The target is protein-N(Pi)-phosphohistidine--sugar phosphotransferase from Selenomonas.

Target sequence: MKYSVTFTAIGNFALDLLKNRRSLIIFDKDVHYSYEDVVVSHTKGALNADICAGDRLTIAERTYTVSGVGADANVNLRESGHVTLHFVEEGSEAIVQPGEILLVGSGLPRVMVGDTLTIA

Starting nanobody, numbered sequentially rather than by an antibody scheme: EVQLVESGGGLVQPGRSLTLSCAASGFTASRYLMGWYRQAPGKQRELVAAIIDDLLMYIDSVRGRFTISRDNAKNSIYLQMNSLRPEDTALYYCARGLTLGGSRRDLDYWGQGTQVTVSS

The predicted pose of the binder on its target:
Amino acid sequence: MKYSVTFTAIGNFALDLLKNRRSLIIFDKDVHYSYEDVVVSHTKGALNADICAGDRLTIAERTYTVSGVGADANVNLRESGHVTLHFVEEGSEAIVQPGEILLVGSGLPRVMVGDTLTIA
Amino acid sequence: EVQLVESGGGLVQPGRSLTLSCAASGFTASRYLMGWYRQAPGKQRELVAAIIDDLLMYIDSVRGRFTISRDNAKNSIYLQMNSLRPEDTALYYCARGLTLGGSRRDLDYWGQGTQVTVSS
Repeated sequence: MKYSVTFTAIGNFALDLLKNRRSLIIFDKDVHYSYEDVVVSHTKGALNADICAGDRLTIAERTYTVSGVGADANVNLRESGHVTLHFVEEGSEAIVQPGEILLVGSGLPRVMVGDTLTIA
Repeated sequence: EVQLVESGGGLVQPGRSLTLSCAASGFTASRYLMGWYRQAPGKQRELVAAIIDDLLMYIDSVRGRFTISRDNAKNSIYLQMNSLRPEDTALYYCARGLTLGGSRRDLDYWGQGTQVTVSS
């Protein structure tokens, strides 16, 4: 288990971004005011090891495979629990951005307060 | 140097309209989630409207009355406010939010604000 957190709040626009941009921005629950509307807040977690391609990320009942890790993703996760999860289709040519983790899997996740996010 | 400069505020009667402008410099606004926030005396700052690409987002109290837009050539965003009500009275801020996949997770850039006062 590299990372394990629980969602505590869902910003008013966070699910719009997930649906329309296939992107979910997560952040430790003590976020700055402007972040609350566009992010999903979560409990503080410890990153026990760096996230790498091939790792498995599970949100609630859906599991995704990490296909790319941005250059800043691990530092951002470690410092503030901040990363953009970008859900891509198999065979996508998407370029990973510095603060992103690219995830391959079927469909978009359900995101609700109380759901867990784990990476192993 | 990142800067956001708001303009277009003023004193207007209920039912009238105003257009707020936000000139951005030091970054490309179209690459960020950009938003208009407002803060009334003694209240917390609240998101009013936000834009990323062609996705427009509004809080319920302004939906149908306010329109956010972007002019990429001028690196500017706008807030058209129609059917103004006394409860819309506030200091309005243009803000740069998080990028999708960006590496700067603790930076929140705000302008100085432009006052909108709706009163008889």

All structures and binding outcomes here are computed predictions, not measurements.

## Variant 1

Q: Is D108P likely to make the binder stickier toward the target?

A: Yes, likely stickier. In the binder's CDR3 loop, Asp108 hydrogen-bonds to target His32 and Ser34. Proline instead rests against Ser34 and Tyr35, suggesting that this aromatic patch prefers a nonpolar partner. This variant becomes the parent sequence.

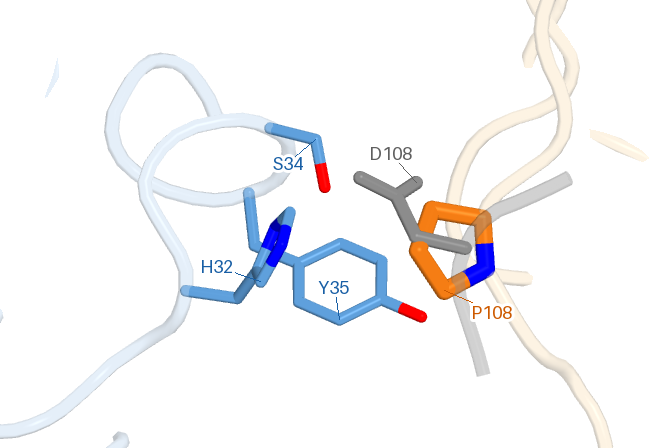
D108P beside target His32, Ser34 and Tyr35, with the old side chain gray, the new orange and target residues blue. In every panel, a dashed line is a polar contact in that particular model; the text follows the consensus of the predictions, so the two can differ.

## Variant 2

Q: Which word fits the D106F variant's predicted binding: stronger or weaker?

A: Neither; about equal. The backbone hydrogen bond from Asp106 to target Tyr35 disappears, and phenylalanine only grazes Ser34. New backbone bonds from binder Arg96 and Gly97 to Tyr35 may compensate. The parent sequence stays.

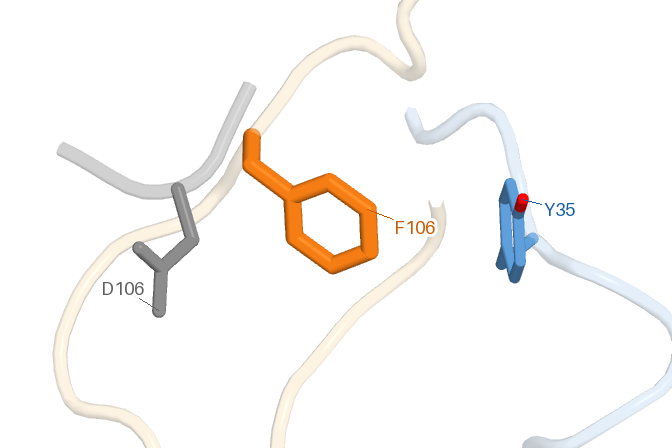
D106F near target Tyr35, with the old binder overlaid on the new pose.

## Variant 3

Q: Y58W+G101A+G102T+P108G would impair recognition of the target. True?

A: True; predicted recognition is severely impaired. In the parent sequence, Gly101 makes backbone hydrogen bonds to target Thr84 and Gly99, while Pro108 meets Tyr35. Crowding the glycine turn or removing proline's ring could hurt, but no reliable pose emerges to explain the loss.

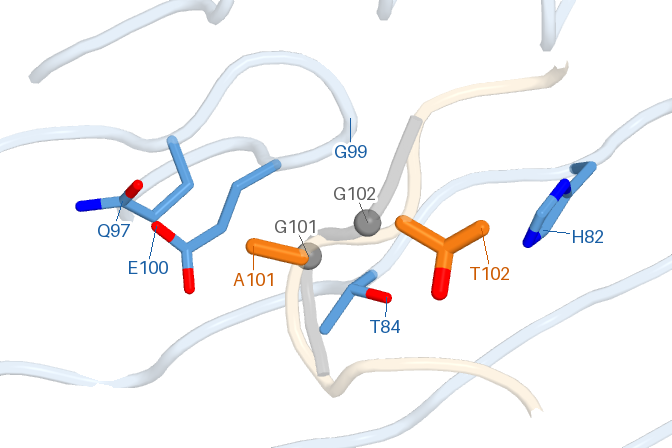
G101A+G102T near target Thr84, Gln97 and Gly99.

## Variant 4

Q: Is L33F+M57R+L100W+S103R predicted to bind more weakly than the parent sequence, or more strongly?

A: Far more weakly, most likely. Binder Leu33, Met57 and Leu100 normally cover a largely hydrophobic surface including target Phe13, Leu17, Ile25 and Val38. Bigger rings and added charge may fit poorly there, although the new arrangement is too uncertain to tell.

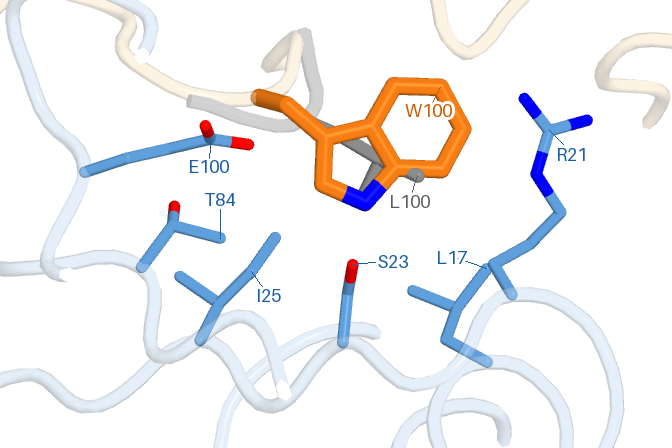
L100W among target Leu17, Arg21, Ser23 and Ile25.

## Variant 5

Q: Is M57L+L98P+L100I+D106N likely to make the binder stickier?

A: No, likely less sticky. Leu57 loses methionine's contact with target Leu17, Pro98 trades Ile25 for Val38, and Ile100 trades Arg21 and Ser23 for Leu17. Binder residue 106 also loses its backbone bond to Tyr35. Side-chain shape may matter as much as hydrophobicity.

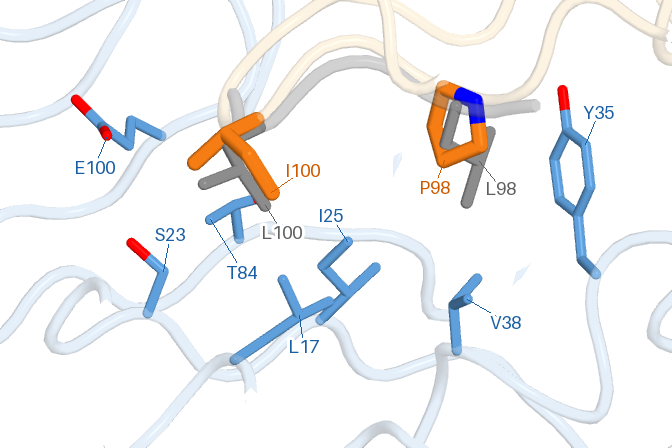
L100I+L98P near target Leu17, Ile25, Tyr35 and Val38.

## Variant 6

Q: Stronger or weaker: which describes predicted binding for Y58F+T99S+G101L+R104N?

A: Much weaker. Leu101 touches target Gln97 but lacks glycine's backbone bonds to Thr84 and Gly99. Asn104 hydrogen-bonds to target Ser80 and His82, replacing arginine's salt bridge with Glu79. The binder's CDR2 also loses contacts with target Phe13 and Arg21, so the damage appears widespread.

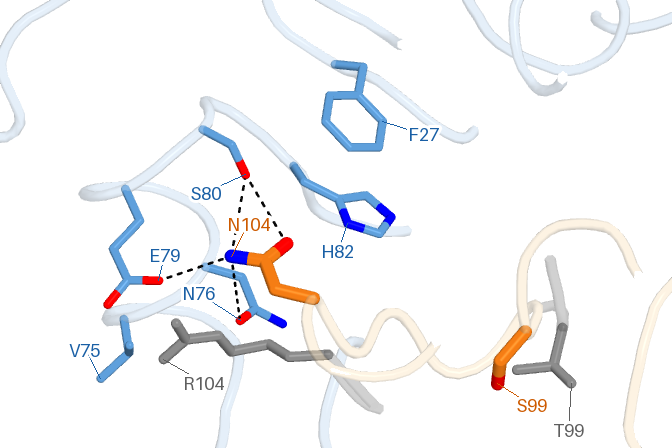
R104N+T99S with target Glu79, Ser80 and His82.

## Variant 7

Q: D53Y+L55N+L98W+L107V would impair recognition. True?

A: True, recognition is expected to suffer. Tyr53 cannot keep aspartate's salt bridge to target Arg21. Trp98 reaches target Phe27, Val39 and His82 but leaves Ile25, which leucine covered. Its broader reach apparently fails to offset the combined losses.

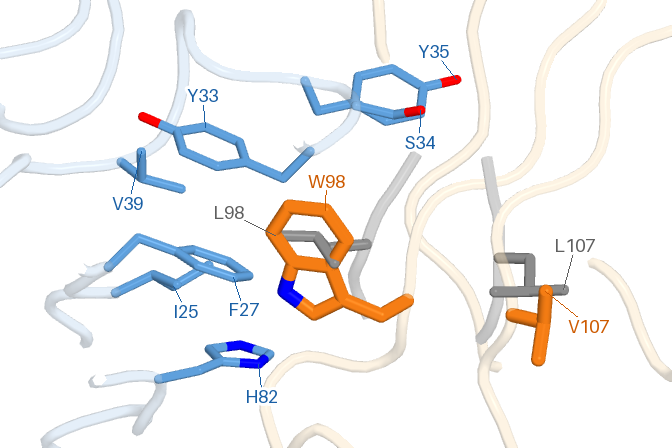
L98W+L107V with target Ile25, Phe27, Tyr35 and His82.

## Variant 8

Q: Would L100Y+G101W+D106V+P108H be expected to weaken binding or strengthen it?

A: Weaken it, most likely. Tyr100 adds hydrogen bonds to target Arg21 and Thr84, and His108 adds one to Ser34. However, binder residue 101 loses its Thr84 bond, Asp54 its Arg21 salt bridge and Leu98 its Ile25 contact. The larger rings may unsettle their neighbors.

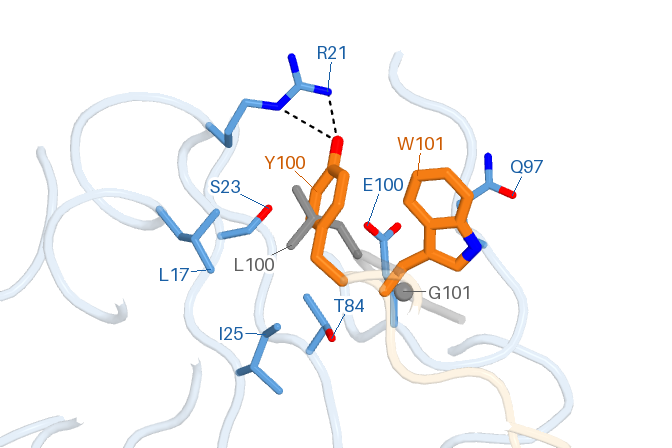
L100Y+G101W near target Arg21, Thr84 and Gln97.

## Variant 9

Q: Is I59L+G101A+P108S likely to give a stickier binder?

A: No, likely a less sticky one. Leu59 loosens contact with target Phe13, and Ser108 exchanges proline's packing for a hydrogen bond to Ser34. Ala101 keeps the bond to target Gly99, but neighboring binder Leu100 leaves Ser23 and Ile25. New hydrogen bonds seem a poor substitute for this packing.

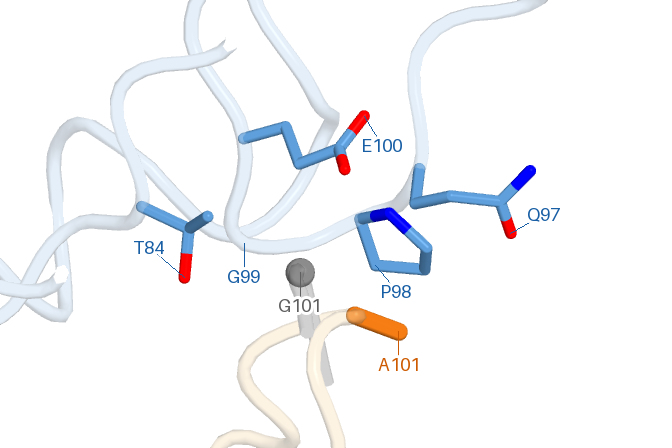
G101A near target Thr84, Gln97 and Gly99.

## Variant 10

Q: Which word suits predicted binding for G97L+R104Y+R105K+P108L: stronger or weaker?

A: Stronger. Leu97 gains contact with target Val38 and a backbone bond to Tyr35. Tyr104 lies against target Phe27 and His82, plausible partners for an aromatic ring, while Lys105 takes over Arg104's salt bridge to Glu79. Leu108 preserves proline's contacts. No swap earns sole credit, and all four enter the parent sequence.

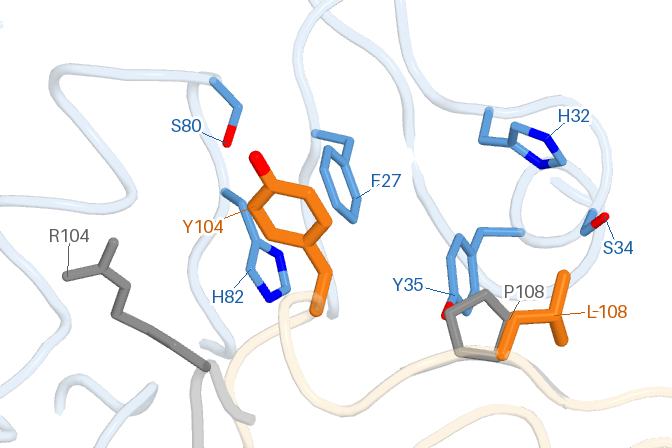
R104Y+P108L near target Phe27, Tyr35 and His82, with the old binder overlaid on the new pose.

## Variant 11

Q: K105I+L107P+L108P would impair recognition. True?

A: Not true; predicted recognition improves. Ile105 gives up lysine's salt bridge to target Glu79 and nestles against Phe27, Tyr35 and His82, rings that should suit a hydrophobic side chain. The prolines keep the leucines' contacts and may stiffen the loop. All three swaps carry forward.

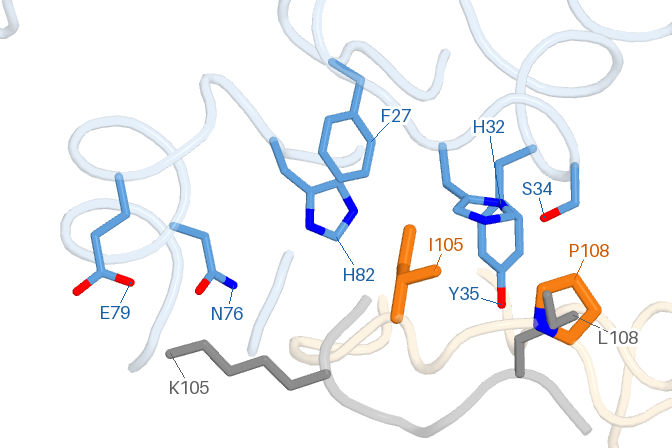
K105I+L108P with target Phe27, Tyr35, Glu79 and His82.

## Variant 12

Q: Is P107N expected to bind more weakly than the parent sequence, or more strongly?

A: Probably neither; roughly equal. Proline only brushes target Tyr35, whereas asparagine hydrogen-bonds to His32 without evident benefit. This binder position seems tolerant, and Pro107 stays.

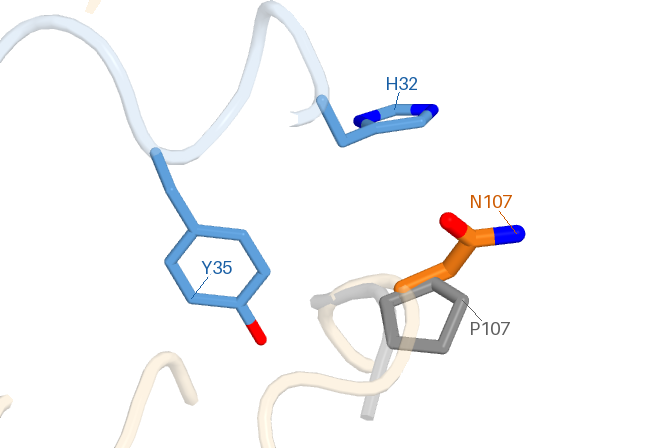
P107N beside target His32 and Tyr35.

## Variant 13

Q: Is I105K+P107L+P108D likely to make the binder stickier?

A: No, likely less sticky. Lys105 abandons the target's aromatic cluster and this time finds no stable partner. Asp108 hydrogen-bonds to target Ser34 but leaves Tyr35, which also loses its bonds to the binder's Leu97 and Asp106 backbones. Charge appears a poor replacement for packing here.

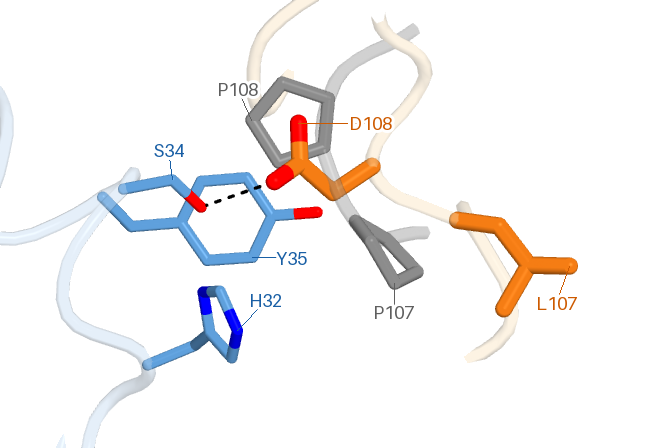
P108D+P107L near target His32, Ser34 and Tyr35.

## Variant 14

Q: Stronger or weaker: what is predicted for L97D+G101P+S103K?

A: Far weaker, with no dependable pose to show why. In the parent sequence, Leu97 hydrogen-bonds to target Tyr35, Gly101 to Gly99, and Ser103 to Asp72 and Asn76. Proline restricts the backbone and lacks an amide hydrogen, so it may disrupt this network, as might either new charge.

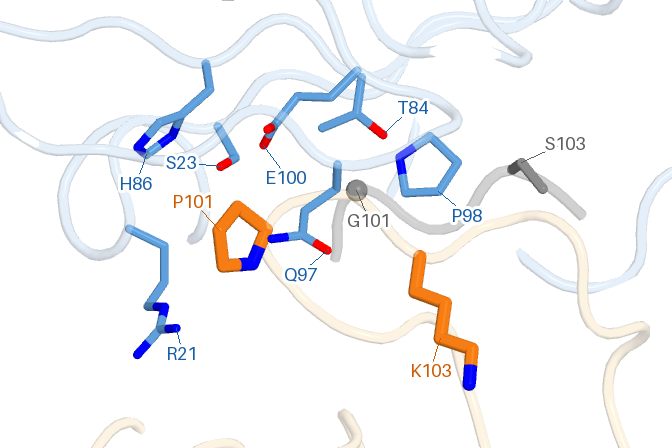
G101P+S103K near target Thr84, Gln97 and Pro98.

## Variant 15

Q: S103T would impair recognition. True?

A: Not true; predicted recognition stays steady. Threonine retains a hydroxyl and, like serine, hydrogen-bonds to target Asp72 and Asn76. Its extra methyl brings no apparent advantage, so the parent sequence keeps Ser103.

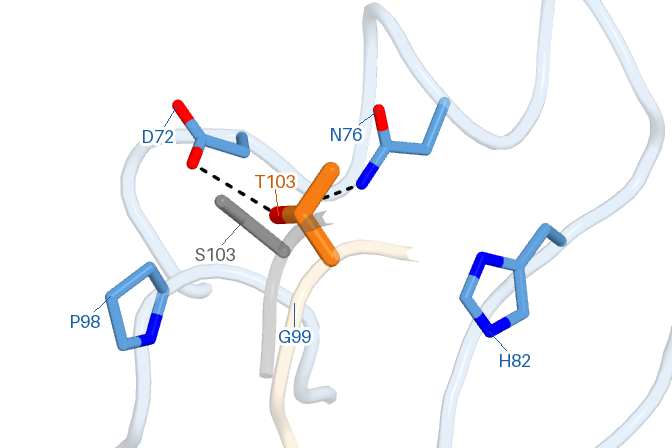
S103T beside target Asp72 and Asn76.

## Variant 16

Q: Would D53S+I59F+L97F+G102Y be predicted to weaken binding or strengthen it?

A: Weaken it greatly, most likely. Ser53 forfeits the salt bridge to target Arg21, and Phe59 shifts from Phe13 to Asn12. Phe97 touches target Tyr35 without the former backbone bond, while Tyr102 merely skims His82. The added rings seem unable to replace what is lost.

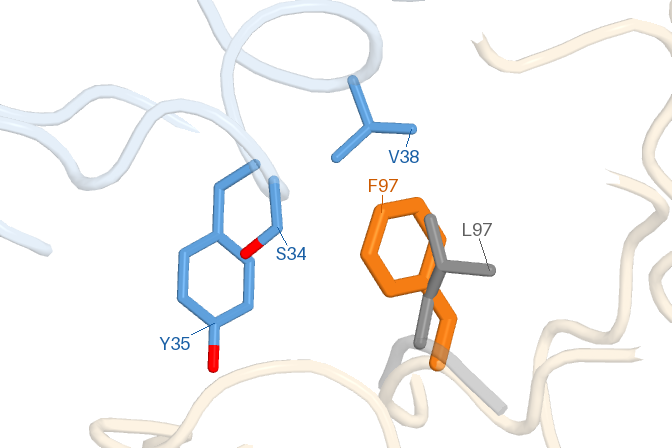
L97F near target Ser34, Tyr35 and Val38.

## Variant 17

Q: Is I52Y+L97T+L98I+I105L likely to make the binder stickier?

A: No, likely less sticky. Ile98 adds contacts with target Val38 and His82, but Thr97 loses the backbone bond to Tyr35. Leu105 no longer holds target Phe27, Tyr35 and His82, hinting that isoleucine's branching matters, though this swap is not tested alone.

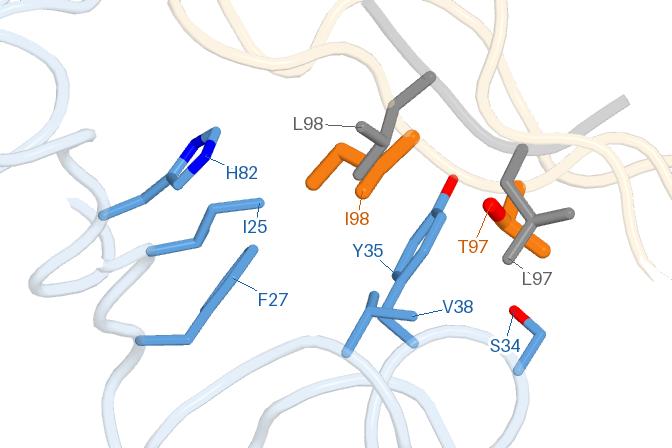
L98I+L97T with target Ile25, Tyr35, Val38 and His82.

## What the target wants

The best design is variant 11, predicted to bind far better than the start and differing from it by G97L+R104Y+R105I+L107P+D108P.

Final sequence: EVQLVESGGGLVQPGRSLTLSCAASGFTASRYLMGWYRQAPGKQRELVAAIIDDLLMYIDSVRGRFTISRDNAKNSIYLQMNSLRPEDTALYYCARLLTLGGSYIDPPYWGQGTQVTVSS

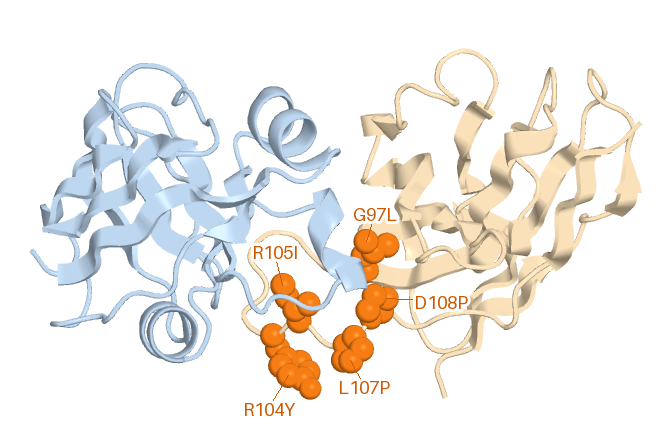
The final complex, with the target pale blue, the binder pale orange and side chains changed from the start as orange spheres.

The predictions favor nonpolar side chains around target Tyr35, supplied by binder Leu98, Ile105 and Pro108; only Pro108's benefit is isolated by a single swap. Binder Leu47, Met57 and Ile59 cover target Phe13, Leu100 fits against Leu17 and Ile25, and acidic Asp53 pairs with Arg21.

They also favor glycine at binder position 101, a small hydroxyl-bearing residue at 103, and backbone bonds from 97 and 106 to target Tyr35. Position 107 appears more forgiving.

They disfavor combinations that enlarge Gly101, replace Leu98 or Leu100, remove Asp53's charge or put charge at 108. Most of that evidence comes from grouped swaps, but it suggests that a close fit matters more than extra bulk or hydrogen bonds.